Designing a minibinder against the flagellar chaperone FliS

The binder covers a broad, mostly helical surface of FliS, a flagellar secretion chaperone from Neisseriales. Leucines and other nonpolar side chains run across this surface, with charged residues and a few loop residues among them. The binder is a helical protein of 74 residues.

Target sequence: MGINRQLQQFQRAYQDDVLQTKVLGASPVELIVLLYEGAIEALEQAQKAIGDGNIPLKGKMVNKASDIIEGLRAALDFERGGDLSPRLNELYVFANQQISLGHITNDASVLQQVIDLLRELLSGWQQLARDESARRGQGIPHA

Starting binder: MSKKKIESKEEEAEAYEEIVKKHPHLNPRLARVLLRLLFFFEQGGSEELYEKIEKMYGDLGPEMRKIIIKLLSD

Structure prediction before any mutation:
């Protein structure tokens, strides 16, 4: 009777260990990718919770997505980041406004707007992460 | 051959219209912000670009990684 709970605890501990190893070994670009993926997944779970009428899960997943995007925003360095930091900040502020609106109005399509925006940006970060990995694998010197 | 860079007002206008089609809820200012970010990504992976990313996000050291692990594991 306790075997199912023990298997779930083992799987959770294994998954936590894999996540920790991935984050500790990630480059800055790879960390950004992981955060974007986490936010999108949370928003997709919030959409499913809306469809299921599961208000507690919706709230949890909306908060998770909003916290991730706020973390991305708060980590921006405007003194050192050049033109890129203000641009990302504007999009993150918009994303959090829309997440709040979709939550308040119980509207999965508003959450979809944020998902679509994040996926567009994620595609760019993923390309940079792939290029970075290829350069490290080739041992290209820093010029 | 078509270039990676927008070389004319017409090419910029076409890229902008595509963004507005994909993201109709962005106001014109945000659509232009997104356009400029997408051009930044098209530059590809140079050492200078990765240095800008590190400067943009400051220190992604152990404290930030702990926050990331916590956020992602919820």
């Amino acid at each position: 009777m306790g075997i199912n709970r023990q298997l779930q605890q083992f799987q959770r501990a294994y998954q936590d260990d894999v996540l920790q190893t991935k984050v500790l070994g990630a480059s800055p670009v790879e960390l950004i990718v992981l955060l974007y993926e986490g936010a999108i997944e949370a928003l997709e779970q919030a959409q499913k919770a809306i469809g299921d009428g599961n208000i507690p899960l919706k709230g949890k997943m909306v908060n998770k997505a909003s916290d991730i995007i706020e973390g991305l925003r708060a980590a921006l360095d405007f003194e050192r980041g050049g033109d890129l930091s203000p641009r990302l900040n504007e999009l993150y502020v918009f994303a959090n406004q829309q997440i709040s609106l979709g939550h308040i109005t119980n509207d999965a399509s508003v959450l979809q707007q944020v998902i679509d925006l994040l996926r567009e940006l994620l595609s760019g970060w993923q390309q940079l992460a792939r290029d970075e990995s290829a350069r490290r694998g080739q041992g290209i010197p820093h010029a | 051959m078509s270039k990676k860079k927008i070389e004319s007002k017409e090419e910029e206008a076409e890229a902008y219209e595509e963004i507005v089609k994909k993201h109709p809820h962005l106001n014109p200012r945000l659509a232009r912000v997104l356009l400029r970010l997408l051009f930044f990504f098209e530059q590809g992976g140079s050492e200078e670009l990765y240095e800008k990313i590190e400067k943009m996000y400051g220190d992604l050291g152990p404290e930030m990684r702990k926050i990331i692990i916590k956020l992602l594991s919820d």

All structures and outcomes here are computed predictions, and experiments might show something different. Each mutant is built on and compared with the reference, the best design up to that point. Substitutions are always in the binder.

1. R36->K, F40->I, Y50->E and M56->F give a far poorer predicted binder than the starting design. Binder Y50 lies against target V29, L128 and E132. Glutamate gains a salt bridge to target R135, but gives up the nonpolar contacts and brings its negative charge near target D131 and E132, a plausible cost. Binder F56 loses methionine's backbone hydrogen bond to target D77, and I40 only grazes target L84.

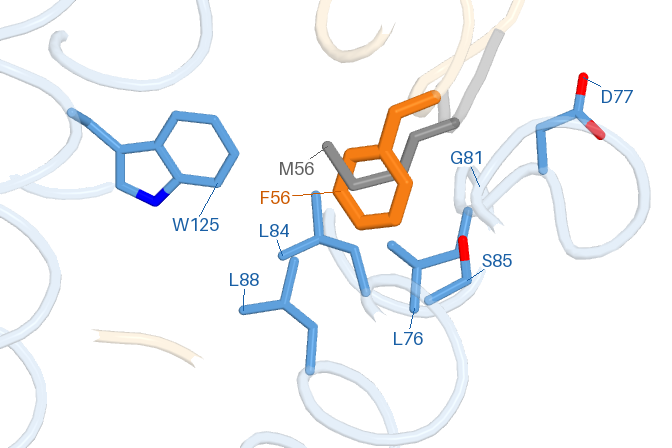
M56->F near target L76, D77, G81 and L84, with the old side chain gray, the new one orange and target residues blue. Throughout, dashed lines are the polar contacts of just the one model drawn; the description keeps to bonds found in a majority of the models.

2. With G45->W and R65->H, the mutant is a poorer predicted binder. Binder R65, in helix 4, hydrogen-bonds to the backbone of target V23 and A26 and leans on target L24 and L31. The shorter histidine touches only target V23. Binder W45 trades a backbone hydrogen bond for surface contact, and Y50 loses touch with target V29 and L128, so either substitution could be responsible.

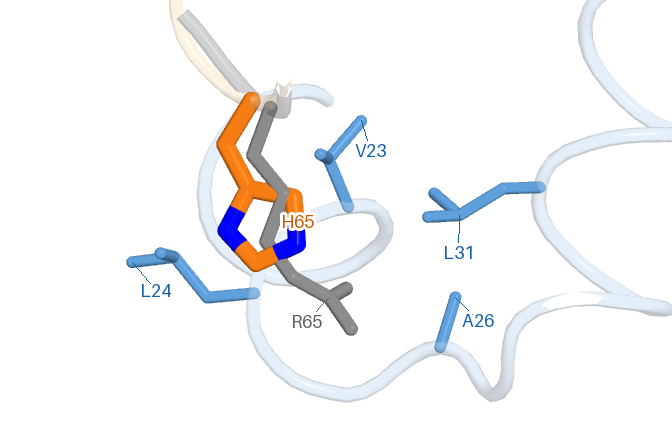
R65->H beside target V23, L24, A26 and L31.

3. K22->M, L26->P, R29->K and F40->W make a far poorer predicted binder, with no reliable placement on the target. In the reference, binder K22 and R29 pair with target E120 and E90, while L26 and F40 touch target F94 and L84. Methionine cannot form a salt bridge and proline may distort the loop, but the cause remains open.

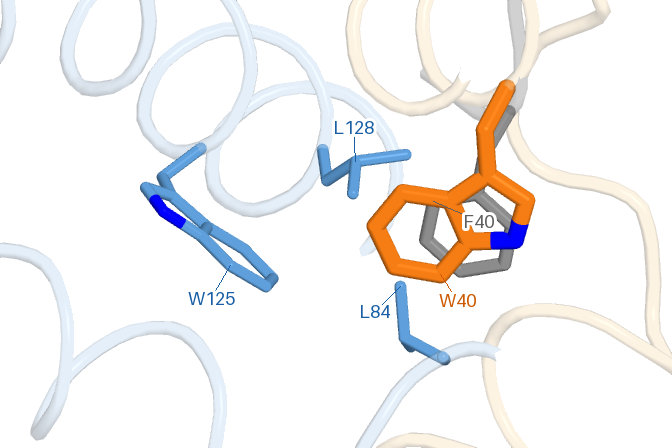
F40->W with target L84, W125 and L128.

4. The mutant carrying V33->Y, K52->Q, K55->L and D59->G is a better predicted binder and becomes the reference. Binder Y33, in helix 2, keeps valine's contacts with target R87 and L91 and extends to target E90. Nearby, binder R36 no longer crowds the like charge of target R87 and forms a salt bridge with target D83. Binder L55 still meets target R80, while Q52 and G59 make little contact. Wider coverage and better charge pairing may both help, though no substitution is isolated.

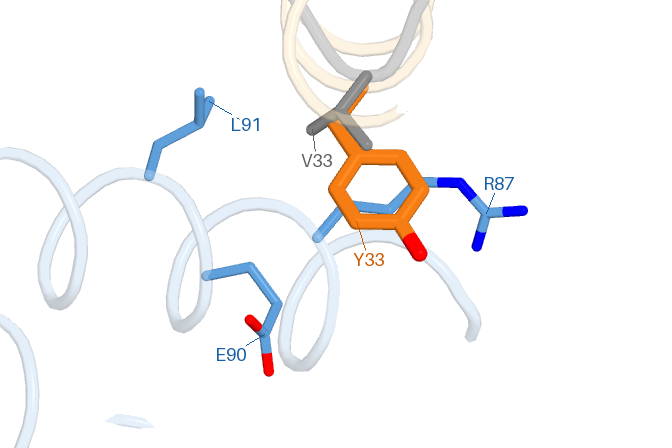
V33->Y against target R87, E90 and L91.

5. L34->W with L55->K yields a far poorer predicted binder. Binder W34 touches the same target residues as leucine, L91, L117, E120 and L121, and K55 still meets target R80. These contacts explain little, although binder L38 loses target E120, hinting that the bulky ring disturbs its neighbours.

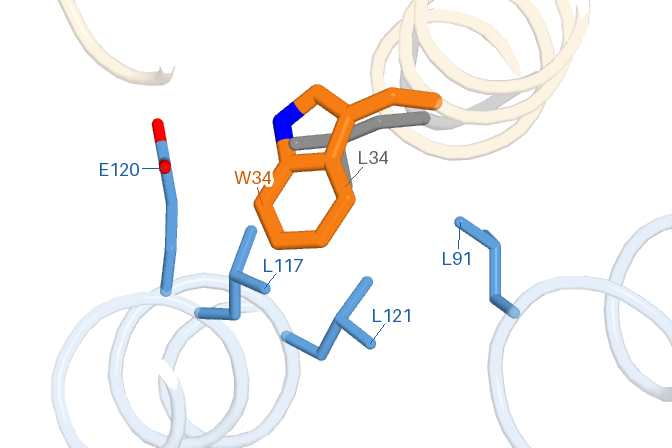
L34->W among target L91, L117, E120 and L121.

6. After I53->V and D74->N, predicted binding is about the same, and the reference stays. Binder V53, in helix 3, still reaches target V29 and W125, so a slightly smaller nonpolar side chain seems sufficient. At the binder's end, N74 adds a backbone hydrogen bond to target K64 without evident benefit.

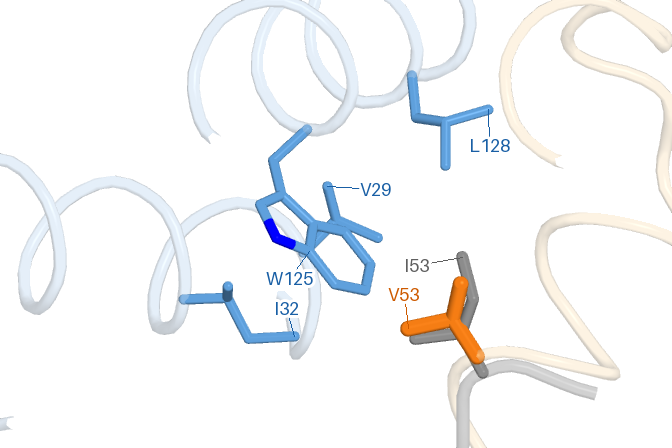
I53->V near target V29, I32, W125 and L128.

7. Combining L26->F, E54->G, Y57->L and S73->N produces a far poorer predicted binder. From its loop, binder Y57 reaches target I32, L72, A75, L76, L88 and W125 and hydrogen-bonds to target Y92. Leucine meets only target P28 and I32, and underfilling this nonpolar pocket is a likely cost. Binder G54 also loosens contact with target P28, while F26 gains target L91 and L117.

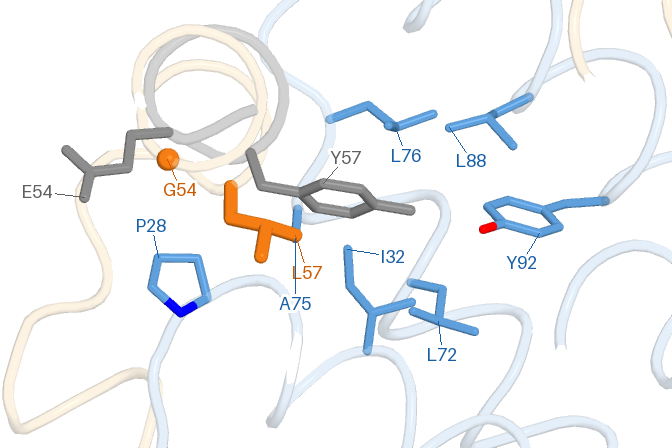
Y57->L and E54->G with target P28, I32, L76, L88 and Y92.

8. R29->H, L60->I, R65->I and L71->E also make a far poorer predicted binder. Binder H29 loses the salt bridge to target E90, and the I65 side chain cannot replace arginine's hydrogen bonds to the target backbone. Binder I60 shifts from target L31 to A75. Binder E71 exchanges contact with target D67 and I68 for a salt bridge to target K64, which apparently cannot offset the losses.

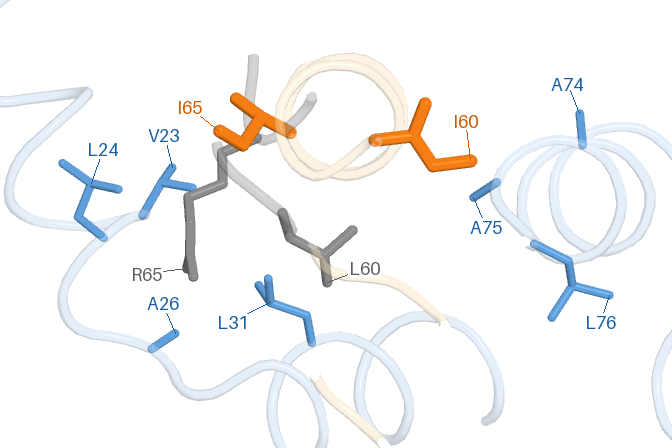
R65->I and L60->I near target V23, A26, L31 and A75.

9. A poorer predicted binder results from H25->Y, L26->F, F41->M and L55->M. Binder M41 keeps the ring's partners, target L121, G124, W125 and L128, and Y25 and F26 actually widen their contacts. Binder R36 loses its salt bridge to target D83, but the contacts offer no clear explanation. A flexible methionine may fit less snugly than phenylalanine.

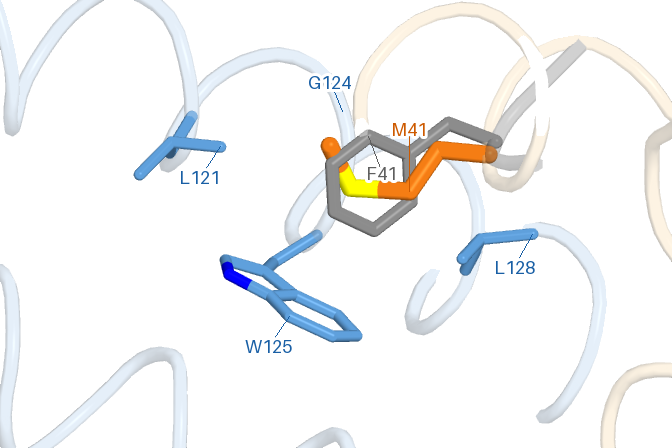
F41->M against target L121, G124, W125 and L128.

10. The mutant with L30->S, F41->W, L49->M and Y50->F is a poorer predicted binder. Binder L30 covers target E90, L91 and F94, whereas serine offers only a hydrogen bond to E90, so lost nonpolar contact is a reasonable suspect. Binder W41 and M49 keep their partners. Binder F50 stays in place but lacks tyrosine's hydrogen bonds to the backbone of target L128 and E132.

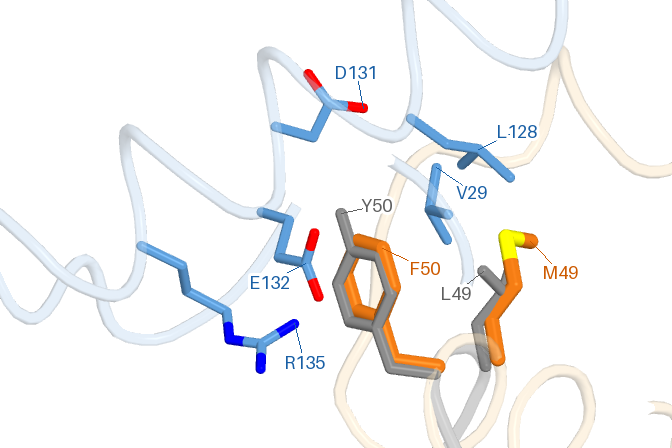
Y50->F and L49->M beside target V29, L128 and E132.

11. M56->A and Y57->F together give a better predicted binder, which becomes the reference. Binder A56 keeps the backbone hydrogen bond to target D77 and the contacts with target G81 and L84. Binder F57 loses the hydrogen bond to target Y92 but still fills the pocket of target I32, L72, L76, L88 and W125. A small neighbour may let a fully nonpolar ring settle better, though the two effects cannot be separated. The gain comes despite binder R36 leaving target D83 for the like-charged R87.

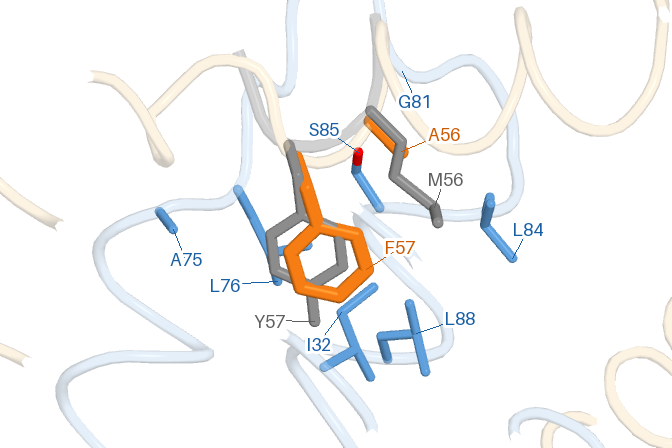
Y57->F and M56->A among target I32, L76, G81, L84 and L88.

12. L37->A, A56->Q, I68->L and L72->E leave a far poorer predicted binder. Binder A37 is too short to keep leucine's contacts with target L88 and L121. Binder L68 loses target L31 and L35, and E72 scarcely reaches target L19. Binder Q56 hydrogen-bonds to target G81 and S85 but drops the bond to target D77. The new polar contacts seem a poor exchange for so much nonpolar packing.

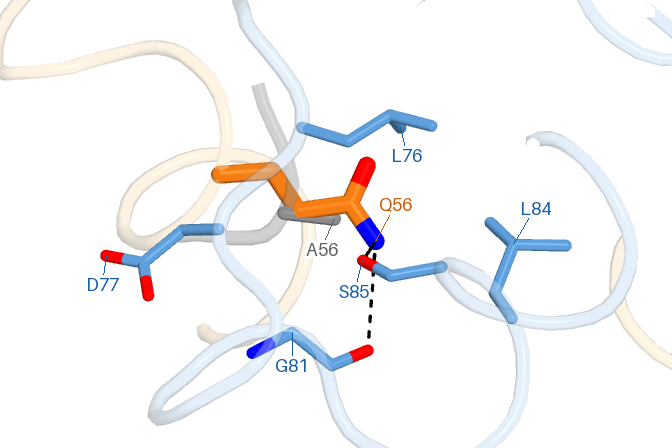
A56->Q near target D77, G81, L84 and S85.

13. L38->I plus I69->V is neither a better nor a poorer predicted binder, and is not kept. Binder I38 still rests against target E120, while V69 keeps target Q20 and V23 and swaps target L24 for L19. Both positions seem to accept conservative changes.

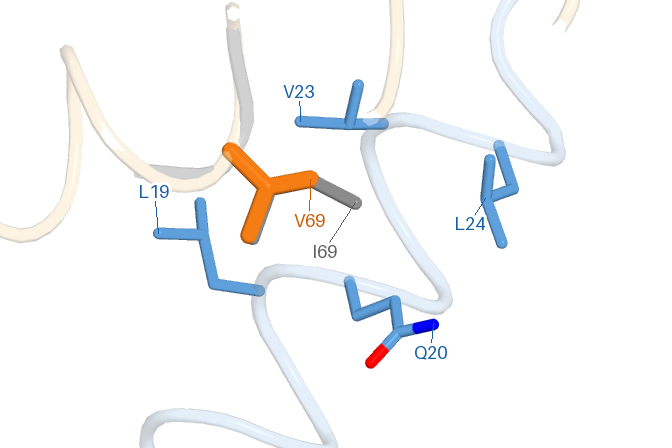
I69->V beside target L19, Q20, V23 and L24.

14. Y33->E and L55->F leave predicted binding essentially unchanged, so the reference stands. Binder E33 replaces the ring's contacts with a salt bridge to target R87, and F55 lies along target R80 as leucine does. Position 33 apparently can meet this arginine through either packing or opposite charge.

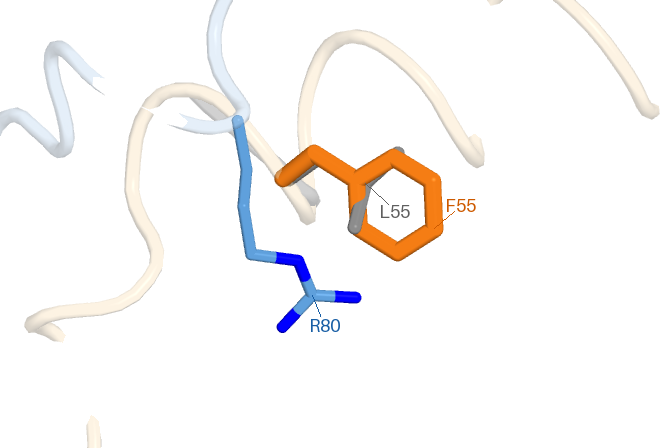
L55->F next to target R80.

15. With Y33->Q, A56->K, G59->W and L72->E, the design is a far poorer predicted binder, and its position on the target is uncertain. In the reference, binder A56 and G59 make backbone hydrogen bonds to target D77 and A75, and large side chains might obstruct this close approach. Binder E72 also puts a charge where leucine meets target L19. These explanations are tentative.

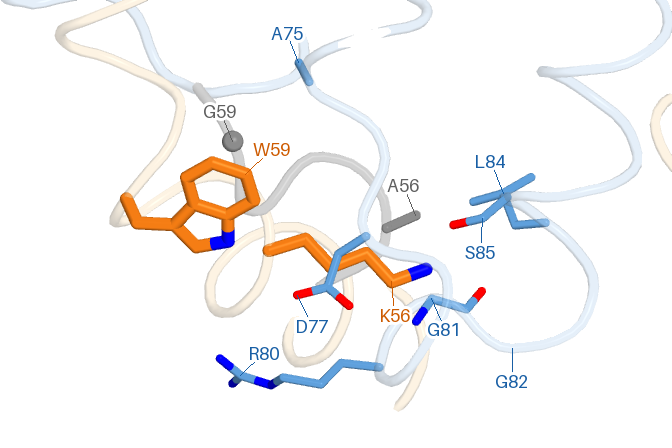
A56->K and G59->W laid onto the earlier design's pose, near target A75, D77 and G81.

16. H25->W with Y50->F is a comparable predicted binder and is not carried forward. Binder W25 gives up a hydrogen bond to target Q113 and gains contact with target F94. Binder F50 loses its hydrogen bonds but still covers target V29, L128 and E132. The ring thus seems to matter more than the hydroxyl, pointing to the other substitutions in mutant 10.

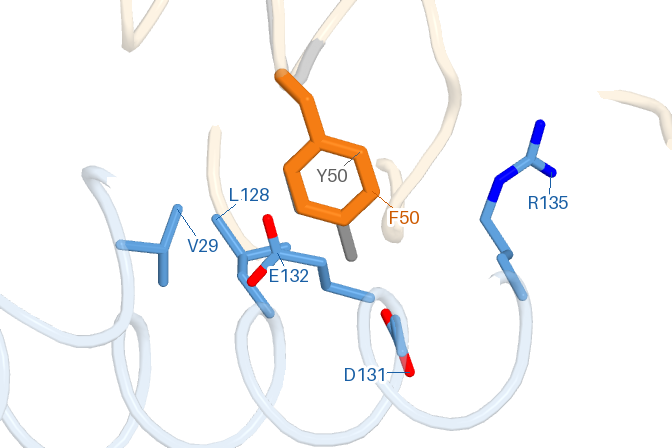
Y50->F with target V29, L128, D131, E132 and R135.

17. F40->P and A56->V make a far poorer predicted binder. Binder V56 keeps alanine's contacts, but P40 loses target L84, and the adjacent binder F41 loses target L121, G124 and W125. Proline lacks the backbone NH that a helix needs, so distortion of helix 2 is the likelier cause.

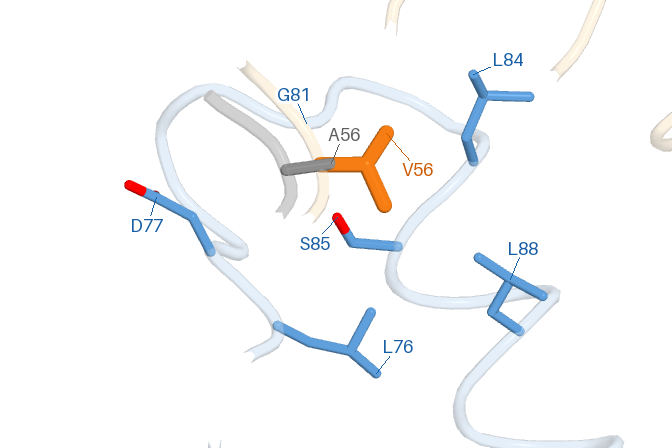
A56->V near target D77, G81 and L84.

The best design overall is mutant 11, a far better predicted binder than the start. It carries V33->Y, K52->Q, K55->L, M56->A, Y57->F and D59->G, and its modelled interface is confident.

Final binder: MSKKKIESKEEEAEAYEEIVKKHPHLNPRLARYLLRLLFFFEQGGSEELYEQIELAFGGLGPEMRKIIIKLLSD

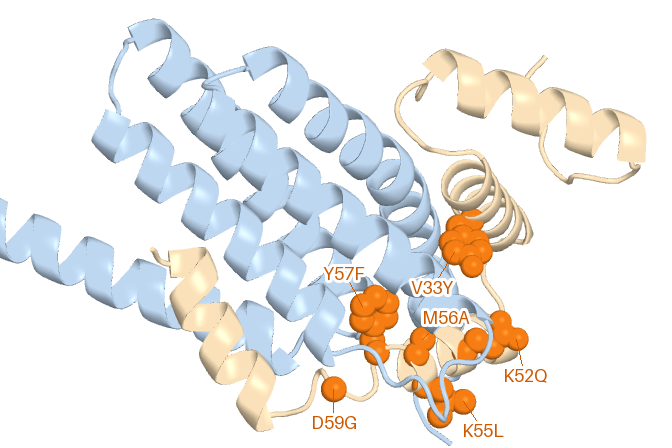
The whole final complex, with the target pale blue, the binder pale orange and side chains that differ from the start as orange spheres.

The predictions favor a continuous nonpolar face, although most evidence comes from combined substitutions. Along binder helix 2, that means leucines at 30, 34 and 37 and phenylalanines at 40 and 41, covering target L84, L88, L91, F94, L117, L121 and W125. It also means aromatic rings at binder 50, over target V29 and L128, and at 57, in the pocket around target I32 and L76. Aliphatic side chains at binder 68, 69 and 72 suit the patch around target L19, V23 and L31.

Among polar contacts, the favored designs keep binder R65 bonded to the target backbone, and K22 and R29 paired with target E120 and E90. The best has alanine at binder 56 and glycine at 59, where the two backbones meet. Binder positions 25, 33, 38, 53, 55 and 69 allow some variation. The predictions argue against proline in helix 2, extra bulk at 34, shrinking the nonpolar anchors, and acidic side chains at 50 or 72.